The target, a transcription termination/antitermination NusG family protein from Lachnospiraceae (possibly a single domain of it): MFFLFSQSNKLYEREGAAIWYIQQCEKGQEKAAVQSWNQLHQSEKAEAFFFTYERMKRYEGAWHLLEEPLFPGVIFLEYQEGIPSDGQTGRETTKGAVSLDTETEQFLRELGGRAHRVPMSKGIIRNGTTIVTEGPLEGKESCIRKIDRHKRLARIAGPFNVPVCREEGFWMGLEITSKS

The starting antibody Fv: VH: DVQLQESGPSLVKPSQTLSLTCSVTGDSITDGFWSWIRKFPGNRLEYMGYVKDDGKTFYNPSLKSRISITRDTSKNQYYLDLNSVTTEDTATYYCANDELGYWGQGTLVTVSA VL: DIVLTQSPATLSVTPGNSVSLSCRASQSVTSYLHWYQQKSHESPRLLIKYASQLESGIPSRFSGSGSGTDFTLSINSVETEDFGMYFCQQDLKTLVTFGGGTKLEIK

Folding the sequences together gives this model.
Amino acid sequence: MFFLFSQSNKLYEREGAAIWYIQQCEKGQEKAAVQSWNQLHQSEKAEAFFFTYERMKRYEGAWHLLEEPLFPGVIFLEYQEGIPSDGQTGRETTKGAVSLDTETEQFLRELGGRAHRVPMSKGIIRNGTTIVTEGPLEGKESCIRKIDRHKRLARIAGPFNVPVCREEGFWMGLEITSKS
Amino acid sequence: DVQLQESGPSLVKPSQTLSLTCSVTGDSITDGFWSWIRKFPGNRLEYMGYVKDDGKTFYNPSLKSRISITRDTSKNQYYLDLNSVTTEDTATYYCANDELGYWGQGTLVTVSA
Amino acid sequence: DIVLTQSPATLSVTPGNSVSLSCRASQSVTSYLHWYQQKSHESPRLLIKYASQLESGIPSRFSGSGSGTDFTLSINSVETEDFGMYFCQQDLKTLVTFGGGTKLEIK
């Protein structure tokens, strides 16, 4: 019991640091790539997924809510118990994959929730300052680099260790409901 | 639209396995998450777990050694098996889609000798 | 686990009055907080998703607000069909959790 408590404390602390990896695929094939990976690795304590975001588009005389890949050509791999911490990695499962740092992983977890689906945020602009009033960008205003009010999109800086985001970041939904 | 319906026995004896079926119409279980939730006497809701479109599962850690969620895509059905039940497993059992926007009608399962 | 604490446990109201129901999370769920109504012998009905987005078909007298840890469901001018149980639910984490519920009843 006492020896197991010492081991459990170490394992418990590291279990909160599930490690995410990113892997590239053909743009537009993210769902298929995730399904193929998960089918091939069903016996592992790991899961592939990809992020989507909600956006509004106007066509056929009406506004439509659409769901699009947040990071085109990028899928994510999560190891639920983590890879052994002594430098032993799942080399075969991480071939061609890049690990994410903890801050990037936490940012993305908060952004997309359990479904990895980013809903629209809403905000206001007051005296040139953007204030997000609801949605996953609330409290993350410093990451906003550009707002396209006509398309109801915001461009977010980083995360820079996701290769598709390195130069321009990524876009997600943001509606500005008032400007003063 | 999407409809879900639970079926299975209403009475199960202690130590047996509780087995339920969710039949889905209006959508394919080959897309999204498909969940089981239960409501205990006293109005406490507990999320039990899901099976995904690719066959991956998630189970509530409090149930992990006893729960199994499986599917049959040819029948558009998914299933709950809860092993070694006790009277504390008496609840109304619901199936639901991934956003928990569509729920089955619920089925009361009583565990008693 | 993220614990959702709803208050009050029971709220008695005369139809026509307005009420607010509280849900507090043990840690931030950002905006991943949803509200359900459940009447006797019925399944839960989604009212509000993502803290403030009114679900299609839900009367405009329902509204939601909050983010992070503190959330409110408001019913403006309660109608007799509104009586029942109300639950909050978070899905920021893979393990979905529900609040203990608030019973809205006629005074």
């Amino acid at each position: 019991m006492f020896f197991l408590f010492s081991q459990s404390n170490k394992l418990y602390e590291r279990e909160g640091a599930a490690i995410w990896y990113i892997q590239q695929c053909e743009k537009g094939q993210e769902k298929a790539a995730v399904q193929s990976w998960n089918q091939l690795h069903q016996s592992e304590k790991a899961e592939a997924f990809f992020f989507t975001y909600e956006r509004m588009k106007r066509y056929e005389g009406a506004w439509h809510l659409l769901e699009e890949p947040l990071f085109p050509g990028v899928i994510f791999l999560e190891y639920q118990e983590g890879i052994p911490s002594d430098g032993q990695t799942g080399r075969e499962t991480t071939k061609g994959a890049v690990s994410l740092d903890t801050e990037t992983e936490q940012f993305l977890r908060e952004l997309g929730g359990r479904a990895h689906r980013v809903p629209m945020s809403k905000g206001i602009i007051r005296n040139g300052t953007t204030i997000v009033t609801e949605g996953p960008l609330e409290g993350k205003e410093s990451c906003i680099r550009k707002i396209d009010r006509h398309k109801r999109l915001a461009r977010i800086a980083g995360p820079f260790n996701v290769p598709v985001c390195r130069e321009e970041g990524f876009w997600m939904g943001l509606e500005i409901t008032s400007k003063s | 639209d999407v409809q879900l319906q639970e079926s299975g026995p209403s009475l199960v004896k202690p130590s047996q396995t509780l087995s339920l079926t969710c039949s889905v119409t209006g959508d394919s279980i080959t897309d999204g998450f498909w969940s089981w939730i239960r409501k205990f006497p006293g109005n406490r809701l507990e999320y039990m777990g899901y099976v995904k479109d690719d066959g991956k599962t998630f189970y509530n850690p409090s149930l992990k050694s006893r729960i199994s969620i499986t599917r049959d895509t040819s029948k558009n059905q998914y299933y709950l098996d809860l092993n070694s039940v006790t009277t504390e497993d008496t609840a109304t059992y619901y199936c639901a889609n991934d956003e928990l926007g569509y729920w089955g009608q619920g089925t009361l399962v009583t565990v008693s000798a | 686990d993220i614990v959702l604490t709803q208050s009050p446990a029971t709220l008695s109201v005369t139809p026509g009055n307005s009420v607010s129901l509280s849900c507090r999370a043990s840690q931030s769920v950002t905006s991943y907080l949803h509200w359900y109504q459940q009447k006797s012998h019925e399944s839960p009905r989604l009212l509000i998703k993502y803290a403030s987005q009114l679900e299609s078909g839900i009367p405009s007298r329902f509204s939601g607000s909050g983010s992070g840890t503190d959330f409110t469901l408001s019913i403006n001018s309660v109608e007799t069909e509104d009586f029942g149980m109300y639950f909050c639910q978070q899905d920021l984490k893979t393990l979905v959790t529900f609040g203990g519920g608030t019973k809205l009843e006629i005074k």

The site centered on a target loop running from G113 to M120. VH faced R114 and R117 in that loop and reached across to K31, N38 and E47. VL covered target residues E110 to R114, P119 and a neighboring loop around G135. Numbering is sequential along each chain.

All structures and effects on binding here were computed, not measured. Each mutant was compared with the parent, meaning the best design up to that point.

Our model suggested that VH K56M/VL Y50W severely hindered recognition of the target. In the parent, VH K56 in CDR-H2 hydrogen-bonded to the backbone of target H41 and A46, while VL Y50 in CDR-L2 rested against target P119. Methionine cannot donate those bonds and tryptophan needs more room, but the mutant had no reliable pose to show which mattered.

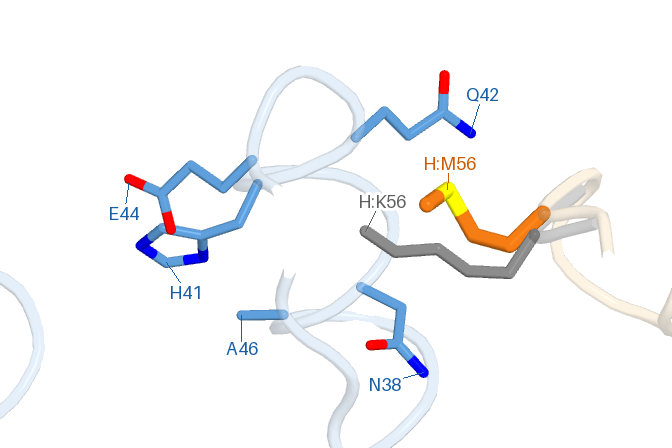
VH K56M laid onto the parent's pose near target N38, H41 and A46, with the old side chain gray, the new one orange and the target blue. These views use one predicted model apiece and draw its polar contacts as dashes; only those that persist from model to model count as bonds in the text.

With VH T30I/VL L92M introduced, the predicted verdict was impairment. VH T30 in CDR-H1 had only grazed target Q35, and isoleucine made no lasting contact. In CDR-L3, methionine kept leucine's packing against target E110 and its backbone hydrogen bond with R114. The contacts did little to explain the loss.

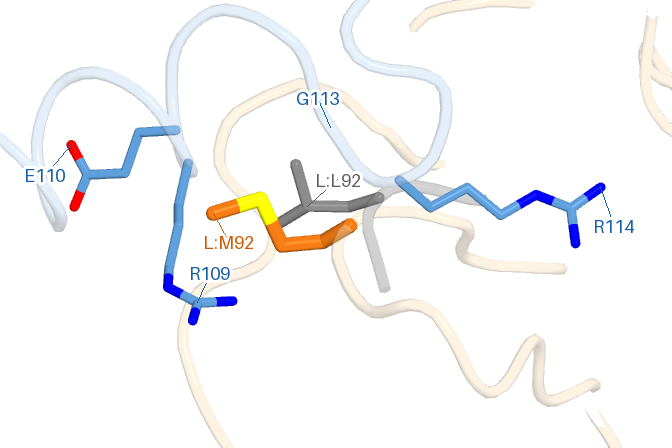
VL L92M beside target E110 and R114.

Mutant VL S31L/V96E showed a large loss in predicted affinity. S31 in CDR-L1 had hydrogen-bonded to the backbone of target G135, and V96 in CDR-L3 had lain against target R114. Leucine removed a hydroxyl and glutamate put charge into a nonpolar contact. Either could have been costly, and no dependable pose emerged.

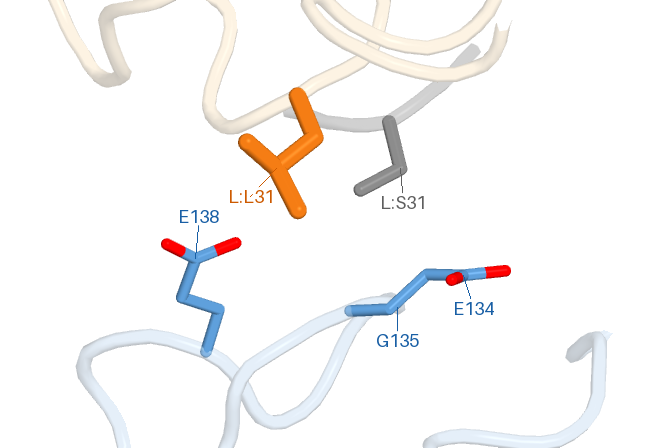
VL S31L near target E134, G135 and E138.

The computed effect of VH K56R/VL Y50H was favorable. VH R56 kept lysine's bonds to the backbone of target H41 and A46, added hydrogen bonds to N38 and lay against E47. Arginine's broad, multi-donor tip plausibly suits this cluster of carbonyls. VL H50 met target P119 much as tyrosine had. The contacts pointed toward arginine, though neither mutation was tested alone, and both entered the parent.

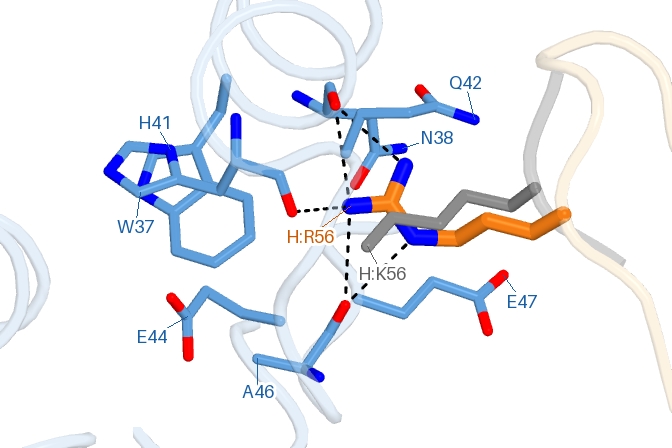
VH K56R among target N38, H41, A46 and E47.

Modelling indicated that VH E99D/VL L92I weakened recognition. VH E99 in CDR-H3 had formed a salt bridge with target R117, which aspartate, one carbon shorter, apparently could not reach. VL I92 preserved the contacts with target E110 and R114, leaving the lost bridge as the more visible suspect.

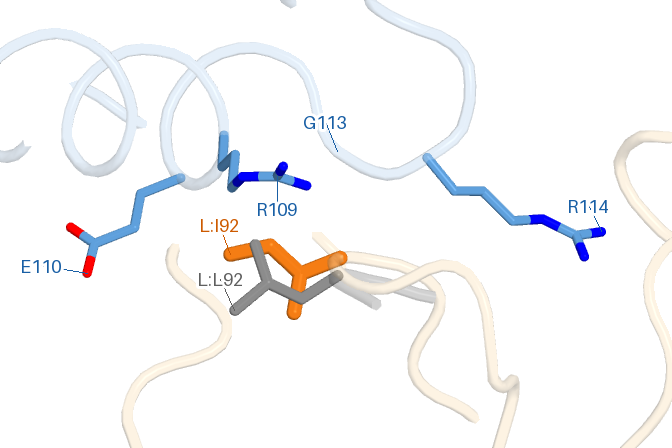
VL L92I beside target E110 and R114.

For VL Q53R, the forecast was improvement. Glutamine at this CDR-L2 position had merely brushed target P119 and M120. Arginine, longer and positively charged, formed a salt bridge with target E54. As a lone mutation it could take the credit, and it was carried forward.

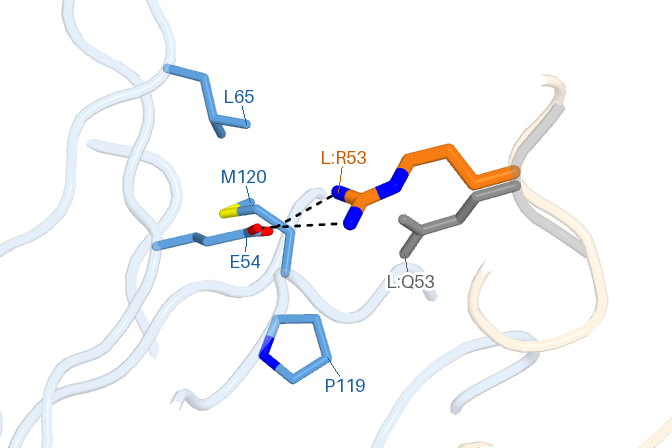
VL Q53R with target E54, P119 and M120.

Mutant VH F33Y/VL R53Q lost a great deal of predicted affinity. Restoring glutamine gave up the bridge to target E54. Meanwhile, VH F33 in CDR-H1 had lain against target R114, whereas tyrosine made only glancing contact with R114 and E47. The reversion probably explained part of the drop, and the added hydroxyl may have made the ring fit less well.

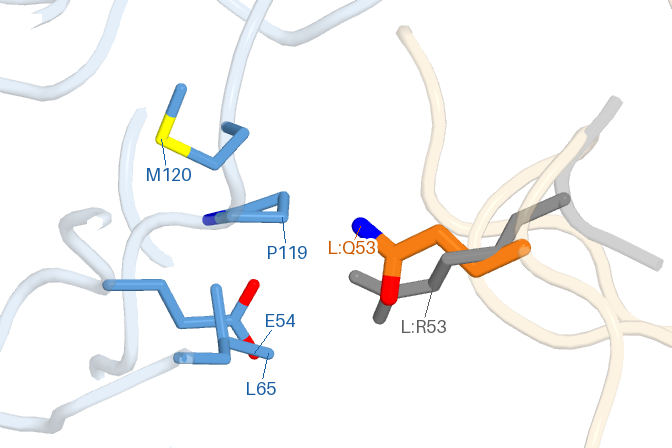
VL R53Q with target E54, P119 and M120.

The modelled effect of VL Y32D was strongly detrimental. This CDR-L1 tyrosine had nestled among target L111, G112, G113 and P119, hydrogen-bonding to the backbone of L111, G112 and R117. Glycines leave the main chain exposed, which suits a flat ring with a polar tip. Aspartate offers neither that surface nor a donor, and the mutant found no convincing pose.

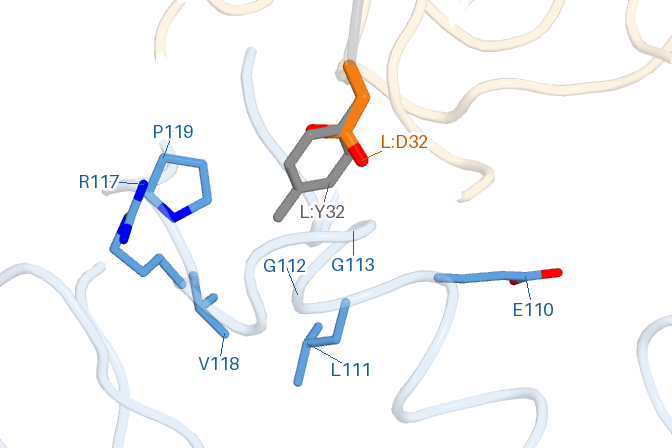
VL Y32D laid onto the parent's pose near target L111, G112, G113, R117 and P119.

Our model suggested that VH Y50W/VL V96A left recognition about the same. VH position 50 in CDR-H2 stayed at the fringe of target R114, and alanine gave up most of valine's contact with it. R114 traded backbone hydrogen bonds from VH D98 and VL T94 for salt bridges with VH D98 and VL D91, which may have balanced out. The parent was retained.

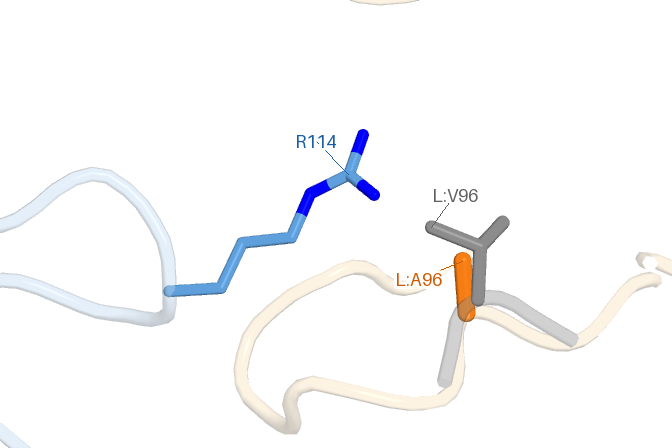
VL V96A next to target R114.

When VH R56Y/VL L92Y was introduced, the prediction was severe impairment, and the pose shifted. VH Y56 still bonded to the backbone of target A46 but lost arginine's bonds to N38 and H41. VL Y92 lay against target R109 and E110 without the backbone bond to R114, and VL T94 lost its bond to R114 too. Both ends of the interface had seemingly loosened.

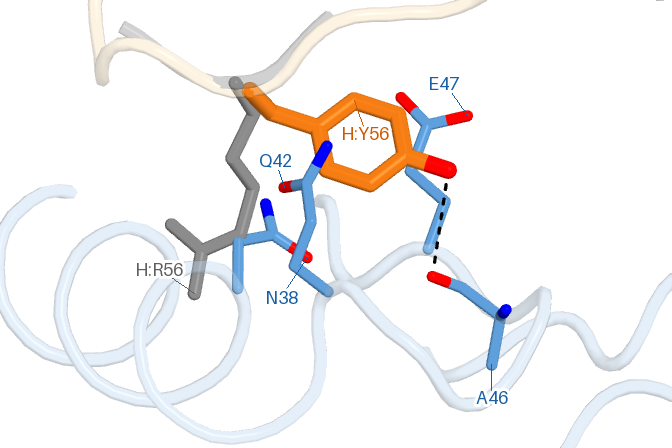
VH R56Y near target N38, A46 and E47, with the old binder laid onto the new pose.

Mutant VH D98L/VL H50Y gained predicted affinity. VH D98 in CDR-H3 had bridged to target R117 and bonded to R114 through its backbone, while leucine hardly met R114. VL Y50, the starting residue, covered target P119 as histidine had. Elsewhere, VH E99 switched its salt bridge from R117 to R114, VH D31 paired with target K31, and VL S31 regained its bond to target G135. The benefit may have come from this rearrangement, though it could not be assigned to either mutation. Both joined the parent.

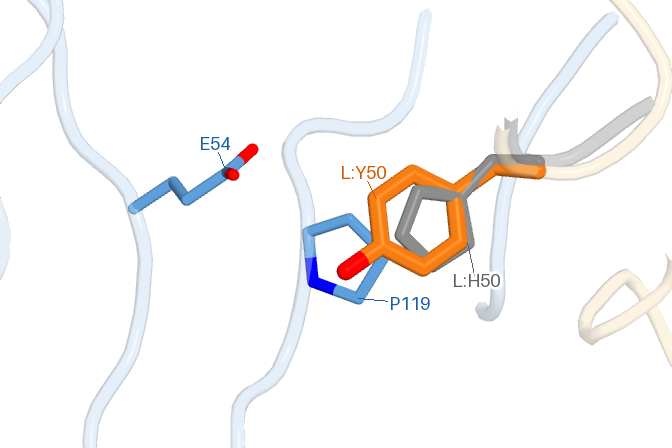
VL H50Y near target E54 and P119.

The calculated effect of VH E99D/VL L92Y was sharply detrimental. Aspartate again seemed too short, losing the bridge to target R114 and only skimming R114 and R117. VL Y92 kept leucine's contacts and added a hydrogen bond to target Q106, which did not rescue the pair.

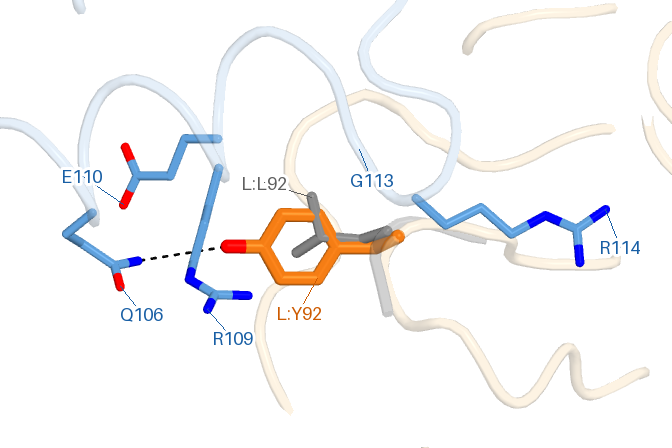
VL L92Y with target Q106, E110 and R114.

According to the model, VH F33D/VL V96E greatly hindered recognition. Both new acids formed salt bridges with target R114, but the packing of VH F33 against R114 and A115 was gone. R114 also lost its hydrogen bond from framework residue VH Y47 and its bridge to VH E99, which returned to R117. Burying extra charge is costly, and the new bridges probably failed to pay for what they displaced.

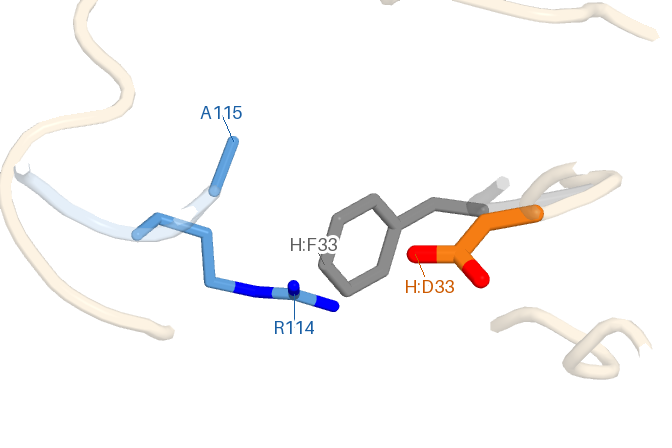
VH F33D beside target R114 and A115.

With VL L92Y alone, the computed verdict was impairment. Tyrosine retained the contacts with target E110 and R114, but VH F33 slipped off R114 and VL S31 lost its bond to target G135. VH D54 and R56 gained bonds to target N38, although D54 also sat close to the like-charged E47. The larger ring may have nudged the whole fit.

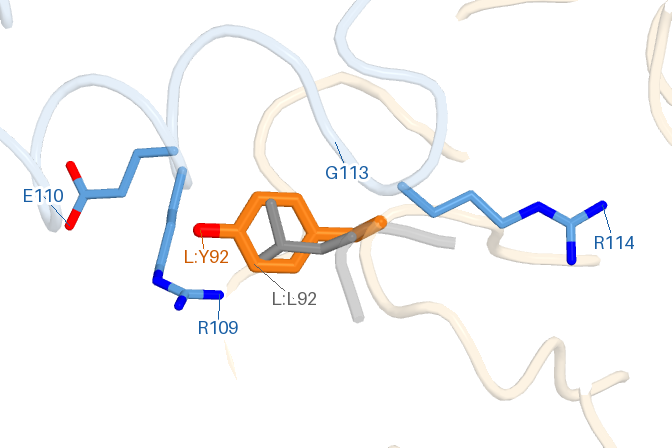
VL L92Y beside target E110 and R114.

Mutant VL S31V/L92Y showed essentially no change in predicted affinity. Valine exchanged serine's hydrogen bond for nonpolar contact with target G135 and P136. Tyrosine lay against target R109 and E110, and VH F33 again left R114. Since L92Y alone had been unfavorable, valine appeared to offset its cost, but the pair did not displace the parent.

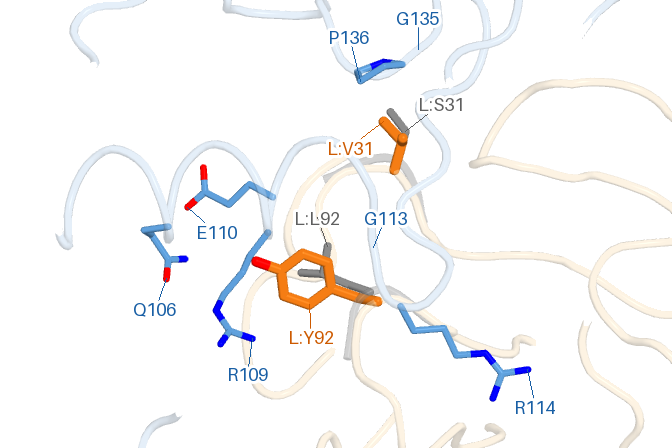
VL S31V/L92Y with target R109, E110, R114, G135 and P136.

The best design overall carried VH K56R/D98L and VL Q53R, with VL position 50 back at tyrosine. It was predicted to bind far better than the start, with a confidently modelled interface.

Its sequence: VH: DVQLQESGPSLVKPSQTLSLTCSVTGDSITDGFWSWIRKFPGNRLEYMGYVKDDGRTFYNPSLKSRISITRDTSKNQYYLDLNSVTTEDTATYYCANLELGYWGQGTLVTVSA VL: DIVLTQSPATLSVTPGNSVSLSCRASQSVTSYLHWYQQKSHESPRLLIKYASRLESGIPSRFSGSGSGTDFTLSINSVETEDFGMYFCQQDLKTLVTFGGGTKLEIK

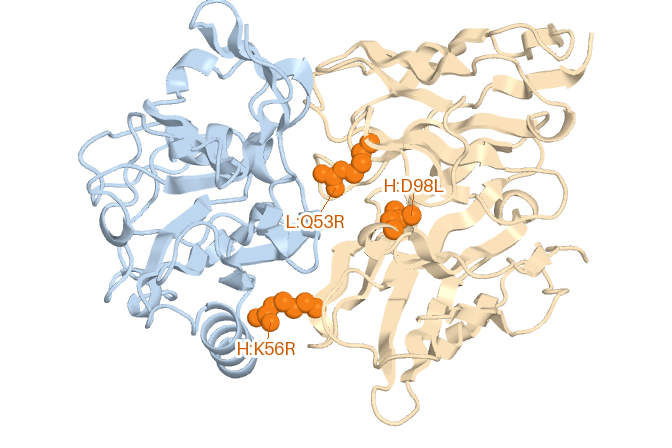
The final complex, with the target pale blue, the binder pale orange and side chains that differ from the start as orange spheres.

The predictions favored a binder that surrounds target R114 with mixed chemistry: phenylalanine at VH 33, a hydrogen bond from VH Y47, an acid with glutamate's reach at VH 99, and backbone bonds from CDR-L3. Leucine served at VH 98, so an acid was not required there. Tyrosine at VL 32 covered the target's exposed glycine backbone, and tyrosine or histidine at VL 50 suited P119. Arginines were favored on the flanks, at VL 53 for target E54 and, with less direct evidence, at VH 56 for the carbonyls of N38, H41 and A46. Leucine remained the preferred residue at VL 92, while VL 31 accommodated serine or, alongside Y92, valine.

The predictions argued most directly against aspartate at VL 32 and a lone tyrosine at VL 92. Paired mutations also cautioned against shortening VH E99, putting an uncharged residue at VH 56, and crowding target R114 with acids in place of its nonpolar neighbors.